Biochemist: What surface does the binder cover? The target is a TfoX N-terminal domain-containing protein from a Cytophagales bacterium, and the binder is a 65-residue minibinder.

Target sequence: MTSPSEVLASIAEQQPDVYKLGKTFGNPCLKLVSTNKVPVMAREASIVLKLPQETINMLLKEEGNRMYIPMTGKPMKEWLEVPDTYAHRWEALIGEATAFIQTS

Starting binder: MDEELERFYKEIMMEFVKTGDIEAVRRKLEARRDEISPEEIDNTVDFMEEYKEDEQEDAAKKKNQ

The predicted pose of the binder on its target:
Amino acid sequence: MTSPSEVLASIAEQQPDVYKLGKTFGNPCLKLVSTNKVPVMAREASIVLKLPQETINMLLKEEGNRMYIPMTGKPMKEWLEVPDTYAHRWEALIGEATAFIQTS
Amino acid sequence: MDEELERFYKEIMMEFVKTGDIEAVRRKLEARRDEISPEEIDNTVDFMEEYKEDEQEDAAKKKNQ
């Protein structure tokens, strides 16, 4: 199974005009080349993405998806944690997060 | 991630939650620039500022309730 960080690295390699690799809180992330905004971060067994609320609401109905809680804080709005049990959906979700962060 | 670095991030996040002082956070991150790149510092600060904005919006909603 390919790790979350390996998935992000692969996407950046395949689409270097759109994404570059970065880090946030020591976690690998993708940055948009055009804006330097971060749509997604990789954790040990999940990714954390900035998504529209309606998309988050739908995904929260599925077991294992959860609002992201940074360190010891409260859940952040618009950031969803998606575990590797849904890794087959990550690339599509990253594309949606990318579109969202460019229109926010 | 190195266990000591993770503890450092937790500590500065807790301090920022308490004080709201993003400049103090940035100074602490920059003191470790041999371990934390300028790019990572910017990303981390941006995320923390977004967290604070969410917190302020929640406080405003509670005030209006």

Structural biologist: A patch of strands and loops, with lysines surrounding the target's Phe25, Met71, Met76 and Trp79. The binder's third helix lies across it, helped by the first. Nothing here has been made or assayed, so structures and outcomes are all predictions.

Biochemist: Each trial mutates the parent, the best binder so far, and the contact partners we name belong to the target. Take E39K/N43Y. Glu39 forms a salt bridge with Lys31, while Asn43 hydrogen-bonds to Lys31 and the Lys23 backbone. Would this be expected to mature affinity?

Structural biologist: No, predicted affinity erodes sharply, and no reliable binding arrangement emerges. Lys39 probably repels Lys31, and tyrosine may be too bulky for asparagine's place.

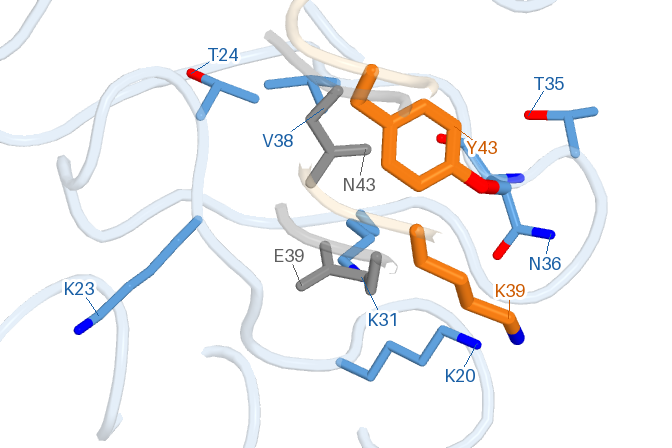
N43Y and E39K near target Lys23, Thr24 and Lys31, with old side chains gray, new ones orange and target residues blue. Each close-up shows one of several predicted models, with close polar atoms joined by dashes; some don't hold up in repeat predictions, and the text doesn't count them.

Biochemist: In E3P/T44I/D54Q, Glu3 has no steady partner, Thr44 touches Phe25 and bonds to its backbone, and Asp54 bonds to the Lys77 backbone. Is this predicted to be the better binder?

Structural biologist: Yes, predicted better, and it becomes the parent. Pro3 stays off the target. Ile44 gives up the hydrogen bond but offers Phe25 a nonpolar surface. The longer Gln54 bonds to the backbones of both Pro75 and Lys77 and touches Met76. Either could help.

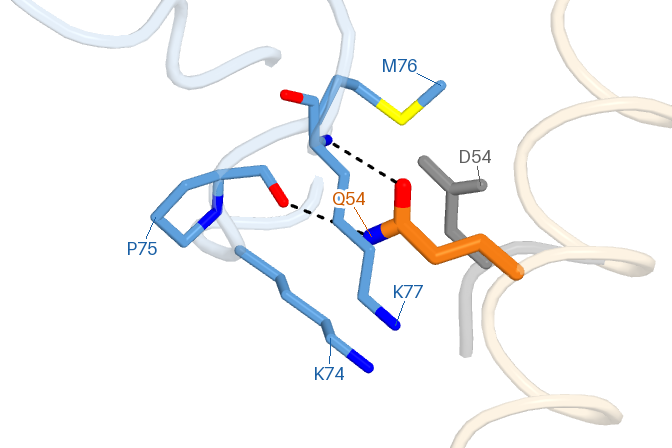
D54Q beside target Pro75, Met76 and Lys77.

Biochemist: Glu6 grazes Met71, Glu39 pairs with Lys31, and Gln54 has those backbone bonds. Is E6Q/E39D/Q54D tolerated without predicted loss of affinity?

Structural biologist: Yes, modelled affinity is about unchanged, and the parent stays. Gln6 still grazes Met71, and Asp39 keeps the salt bridge. Asp54 loses Pro75 and Met76, so those contacts seem dispensable here.

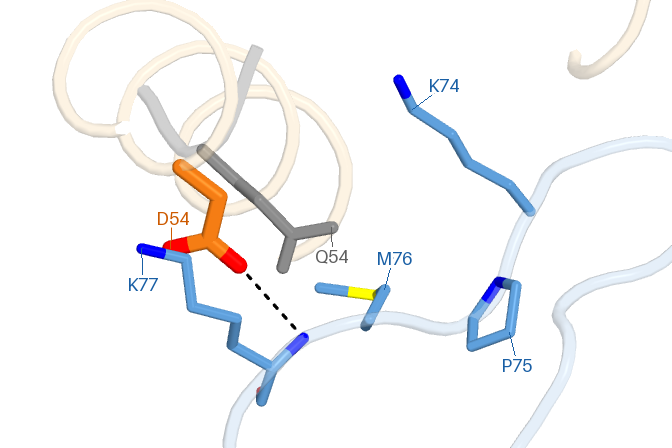
Q54D beside target Pro75, Met76 and Lys77.

Biochemist: Tyr9 rests on Phe25 and Met71, and Glu39 pairs with Lys31. The binder's Glu50 bridges to the target's Lys50, touches Met76 and hydrogen-bonds to Trp79. Is Y9M/E39I/E50D a predicted gain, loss or neutral?

Structural biologist: A large predicted loss. Met9 misses Phe25, and Ile39 cannot form a salt bridge. Asp50 keeps its bridge but loses Met76 and Trp79, presumably for lack of reach.

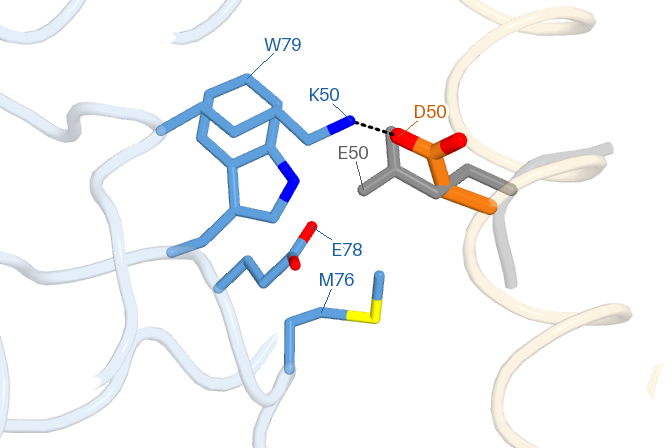
E50D near target Lys50, Met76 and Trp79.

Biochemist: Could E39M/E40T/I44M boost modelled binding? Glu39 holds Lys31, Ile44 meets Phe25, and Glu40 lies against Lys23 and Thr24, bonding to the Phe25 and Gly26 backbone.

Structural biologist: No, it likely reduces binding greatly. Met44 still meets Phe25, but Met39 moves to Asn36, and Thr40 bonds to Lys31 and the Lys23 backbone instead. Losing both acids from this lysine-rich edge is a plausible cause.

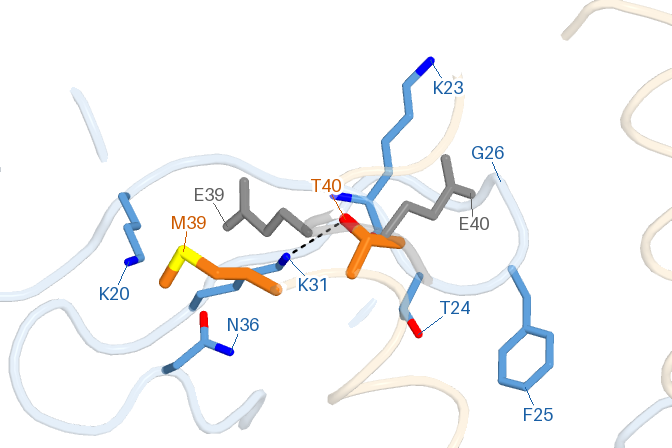
E40T and E39M among target Lys23, Phe25, Gly26, Lys31 and Asn36.

Biochemist: Met13 contacts Phe25, Met71 and Thr72, and Glu40 grips the loop backbone. With M13S/E40V, do we lose predicted affinity?

Structural biologist: Yes, it falls steeply. Ser13 reaches only Met71, and Val40, whose side chain cannot hydrogen-bond, just brushes Lys23. Both changes probably loosen the hold around Phe25.

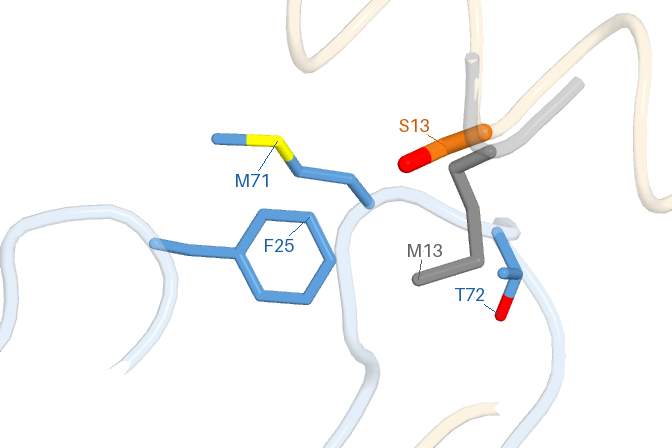
M13S near target Phe25, Met71 and Thr72.

Biochemist: Asn43 bonds to Lys23 and Lys31, Met48 touches Phe25, and Tyr51 lies on Thr72, Lys74 and Met76. Would N43W/M48L/Y51M mature affinity in the model?

Structural biologist: No, computed affinity erodes badly. Trp43 reaches Thr24, Phe25, Val38 and Trp79 but makes neither hydrogen bond. Leu48 leaves the target, and Met51 loses Lys74. Added bulk apparently cannot make up for these losses.

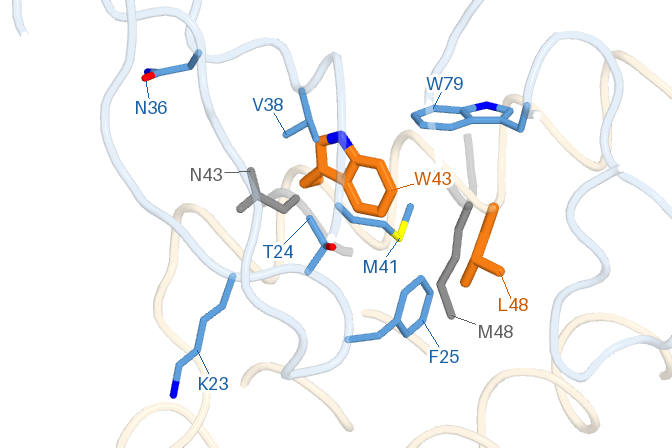
N43W and M48L near target Thr24, Phe25, Val38 and Trp79.

Biochemist: Lys10 touches Met71, Gln54 bonds to Pro75 and Lys77, and Asp58 bridges to Lys74 and Lys77. Is K10W/Q54E/D58E predicted to bind better?

Structural biologist: No, predicted comparable, so the parent stands. Trp10 still touches Met71, and Glu54 keeps the Lys77 backbone bond. Glu58 loses both bridges, but the binder's Glu57 picks up Lys77, which may compensate.

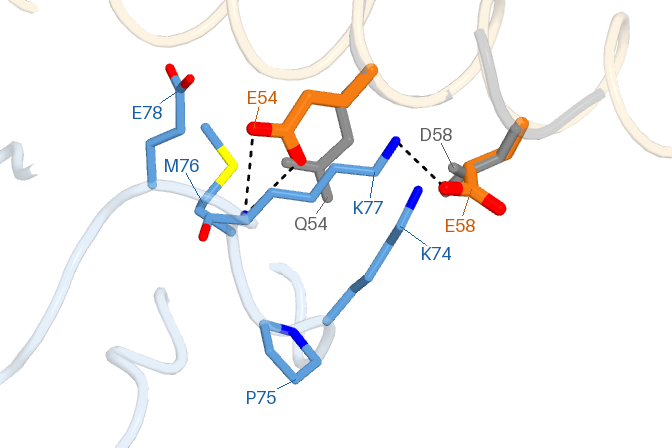
Q54E and D58E beside target Lys74, Pro75 and Lys77.

Biochemist: Met1 skims Phe25 and Gly26, and Glu39 pairs with Lys31. Is M1S/E39D expected to be tolerated?

Structural biologist: Yes, predicted affinity even improves, making this the parent. Ser1 has no lasting contact, and Asp39 retains the bridge. The contacts don't explain the gain, and E39D also appeared in a neutral trial.

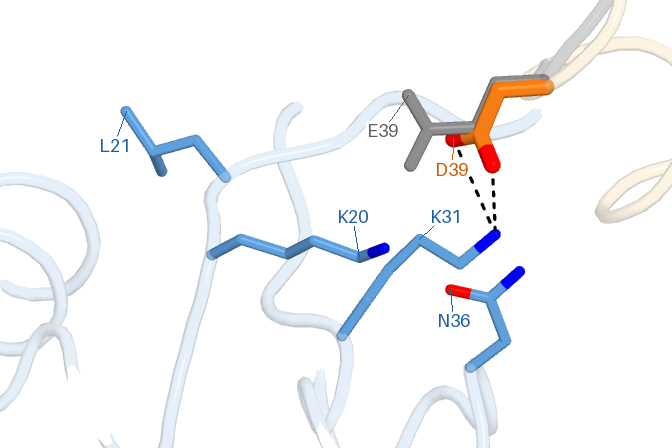
E39D near target Lys31 and Asn36.

Biochemist: Glu40 bonds to the Phe25 and Gly26 backbone, and Tyr51 now rests on Thr72 and Met76. How would you label predicted binding for E40D/Y51F?

Structural biologist: Loss. Both replacements keep those contacts, though the binder's Val17 loses Thr72. The shorter acid may pull the helix slightly out of place, but the cause is unclear.

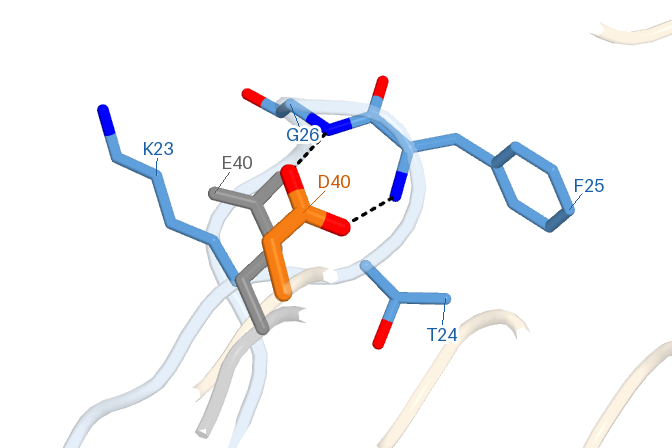
E40D against target Lys23, Thr24, Phe25 and Gly26.

Biochemist: Could E40L/E50M/Q54H strengthen predicted binding? Glu40 holds the Phe25 loop, Glu50 holds Lys50 and Trp79, and Gln54 holds the Pro75 and Lys77 backbone.

Structural biologist: No, it likely weakens it severely, and the binder shifts. Leu40 hardly reaches the loop, Met50 lies on Val38, Met41 and Trp79, and His54 touches Met76 and Lys77 without hydrogen bonds. The binder's Asp39 also loses Lys31. These polar links probably set the helix's position.

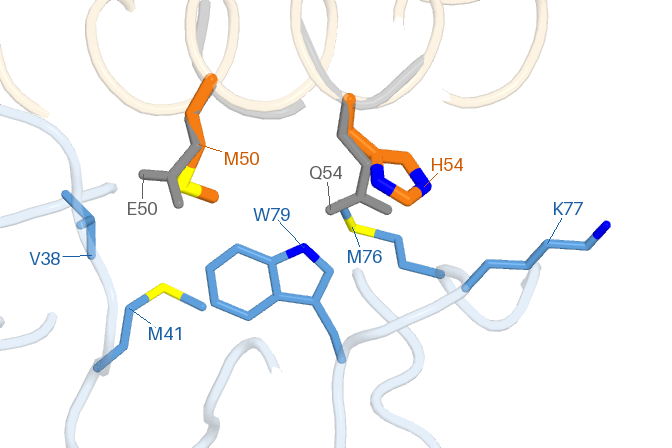
E50M and Q54H near target Val38, Met41, Lys77 and Trp79, with the old binder laid onto the new pose.

Biochemist: Phe47 contacts Phe25, Tyr68, Pro70 and Met76. Glu50 bonds to Lys50 and Trp79, and Tyr51 covers Thr72 and Met76. Does F47V/E50M/Y51V cost modelled affinity?

Structural biologist: Yes, it falls. Val47 keeps only Phe25, Met50 only Trp79, and Val51 only Met76. The lost salt bridge and hydrogen bond at position 50 may matter, but the effects can't be separated.

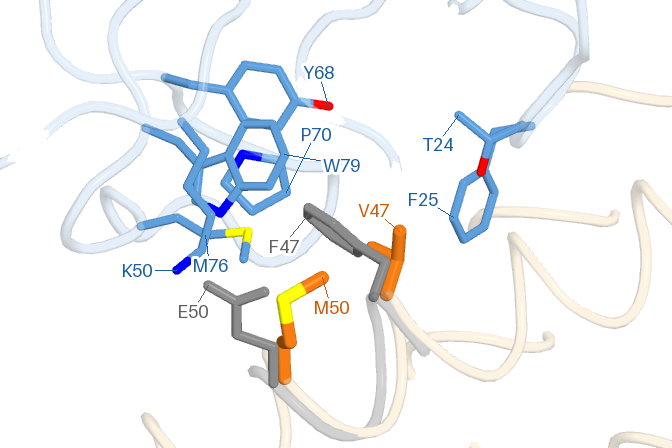
E50M and F47V near target Phe25, Lys50, Met76 and Trp79.

Biochemist: Would E40M/F47V count as predicted affinity maturation? It replaces Glu40, bonded to the loop backbone, and Phe47, lying between Phe25 and Met76.

Structural biologist: No, predicted affinity drops far, with no trustworthy placement on the target. Val47 still allowed one in the previous trial, so I suspect the loss of Glu40's hydrogen bonds.

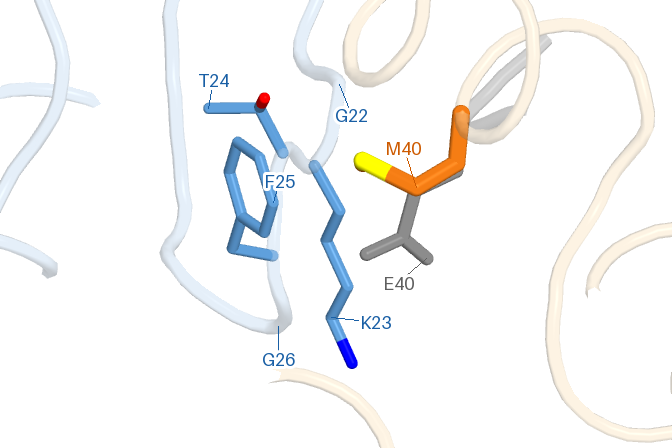
E40M near target Lys23, Phe25 and Gly26, with the variant laid onto the earlier design's pose.

Biochemist: Tyr9, Ile44 and Phe47 all touch Phe25, with Tyr9 also on Met71 and Phe47 on Tyr68, Pro70 and Met76. Is Y9L/I44V/F47I predicted to be better?

Structural biologist: No, predicted worse. All three still reach Phe25, though Ile47 loses Tyr68 and Pro70. Shrinking them together may leave the ring less snugly enclosed.

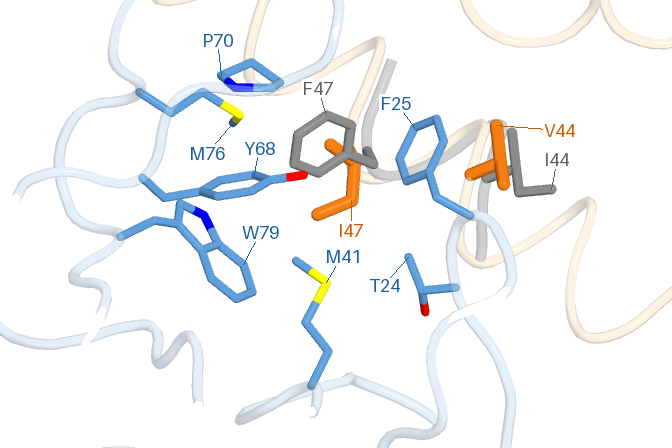
F47I and I44V near target Phe25, Tyr68, Pro70 and Met76.

Biochemist: Val17 touches Thr72, Glu40 sits against Lys23 and the loop, and Glu50 pairs with Lys50. Is V17L/E40R/E50R tolerated in the predictions?

Structural biologist: No, much of the predicted affinity is lost, and the complex cannot be modelled with confidence. Both arginines would bring positive charge toward target lysines, probably masking any effect of Leu17.

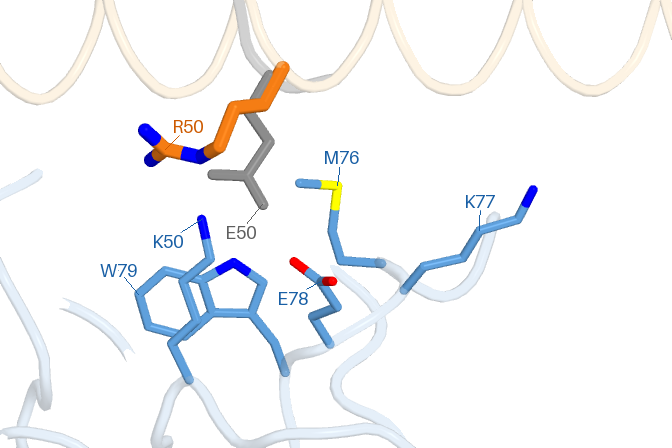
E50R near target Lys50, Lys77 and Trp79, with the variant laid onto the earlier design's pose.

Biochemist: Phe47 spans Phe25 to Met76, Tyr51 lies on Thr72 and Met76, and Glu55 bridges to Lys74. Is F47L/Y51F/E55L a computed gain, loss or neutral?

Structural biologist: Neutral, so we keep the parent. Leu47 touches Phe25, Met76 and Trp79, Phe51 adds Lys74, and Leu55 gives up the bridge. Tyrosine's hydroxyl seems unnecessary here, casting more suspicion on E40D in the E40D/Y51F loss.

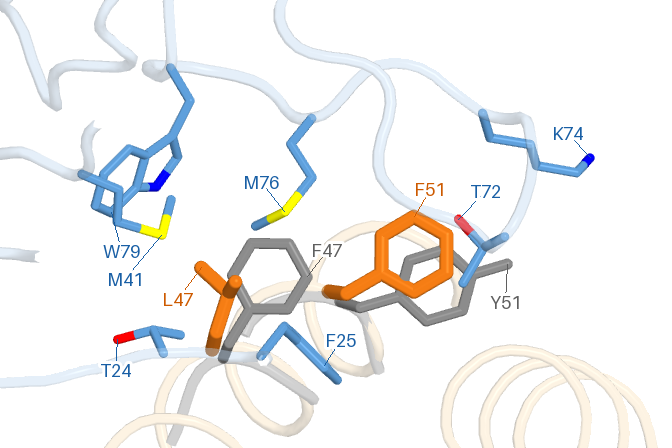
F47L and Y51F near target Phe25, Thr72, Met76 and Trp79.

Biochemist: The binder's Asp21 and Val25 have no stable target contacts, while Phe47 touches Phe25, Tyr68, Pro70 and Met76. Could D21S/V25A/F47T boost predicted binding?

Structural biologist: Yes, it likely does, and this becomes the parent. Ser21 and Ala25 remain off the interface, and Thr47 keeps only Phe25. Contacts don't account for the improvement, which might arise within the binder's own fold. A large ring at 47 appears optional.

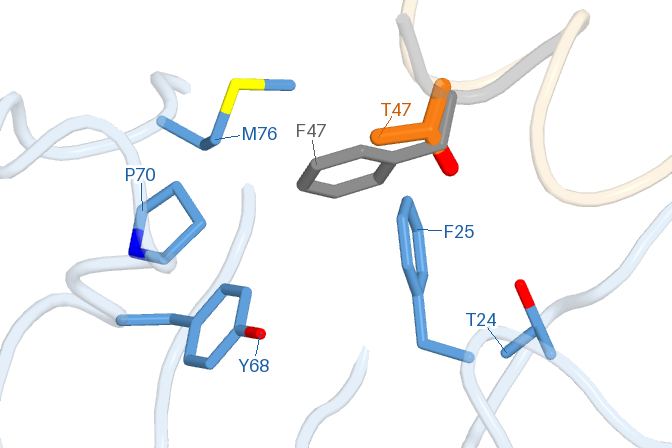
F47T near target Phe25, Tyr68, Pro70 and Met76.

Biochemist: Asn43 bonds to Lys23 and Lys31, and Glu50 to Lys50 and Trp79. If we make N43M/E50L, do we lose affinity in the model?

Structural biologist: Yes, predicted affinity falls drastically, and no dependable complex emerges. Neither nonpolar side chain can replace those bonds, so two anchors probably go at once.

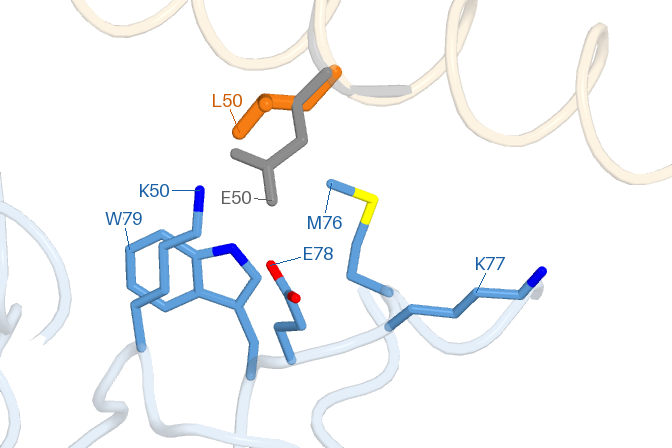
E50L near target Lys50, Met76 and Trp79, with the variant laid onto the earlier design's pose.

Biochemist: Which design comes out best overall?

Structural biologist: The one carrying M1S/E3P/D21S/V25A/E39D/T44I/F47T/D54Q. It is predicted to bind far better than the start, with a confidently modelled interface.

Final binder: SDPELERFYKEIMMEFVKTGSIEAARRKLEARRDEISPDEIDNIVDTMEEYKEQEQEDAAKKKNQ

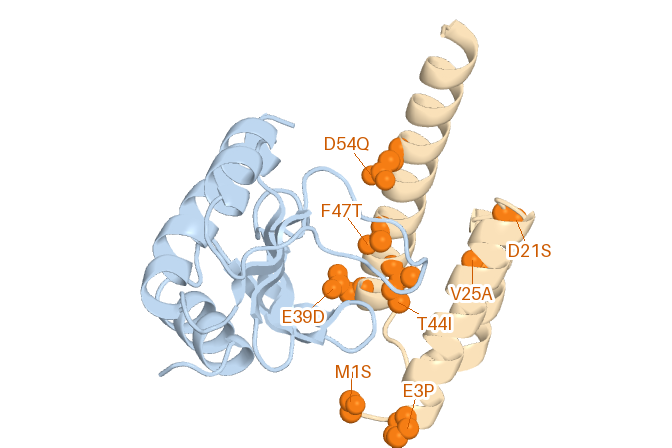
The final complex, with the target pale blue, the binder pale orange and side chains that differ from the start as orange spheres.

Biochemist: So what does this target want from a binder?

Structural biologist: The predictions favor polar anchors along the third helix. These are an acid at 39 for the target's Lys31, Glu40 for the Phe25 and Gly26 backbone, Asn43 for Lys23 and Lys31, and Glu50 for Lys50 and Trp79. Every variant replacing Glu40, Asn43 or Glu50 fares worse, though always with other mutations alongside.

They also favor covering the target's Phe25 with the binder's Tyr9, Met13 and Ile44, and an aromatic residue at 51 over Thr72 and Met76. Position 47 can be as small as threonine. Position 54 suits a side chain that bonds to the Lys77 backbone, while the salt bridges from 55 and 58 look more expendable. The models argue against positive or nonpolar replacements for the anchors, shortening Glu40 or Glu50, and trimming several side chains around Phe25 at once.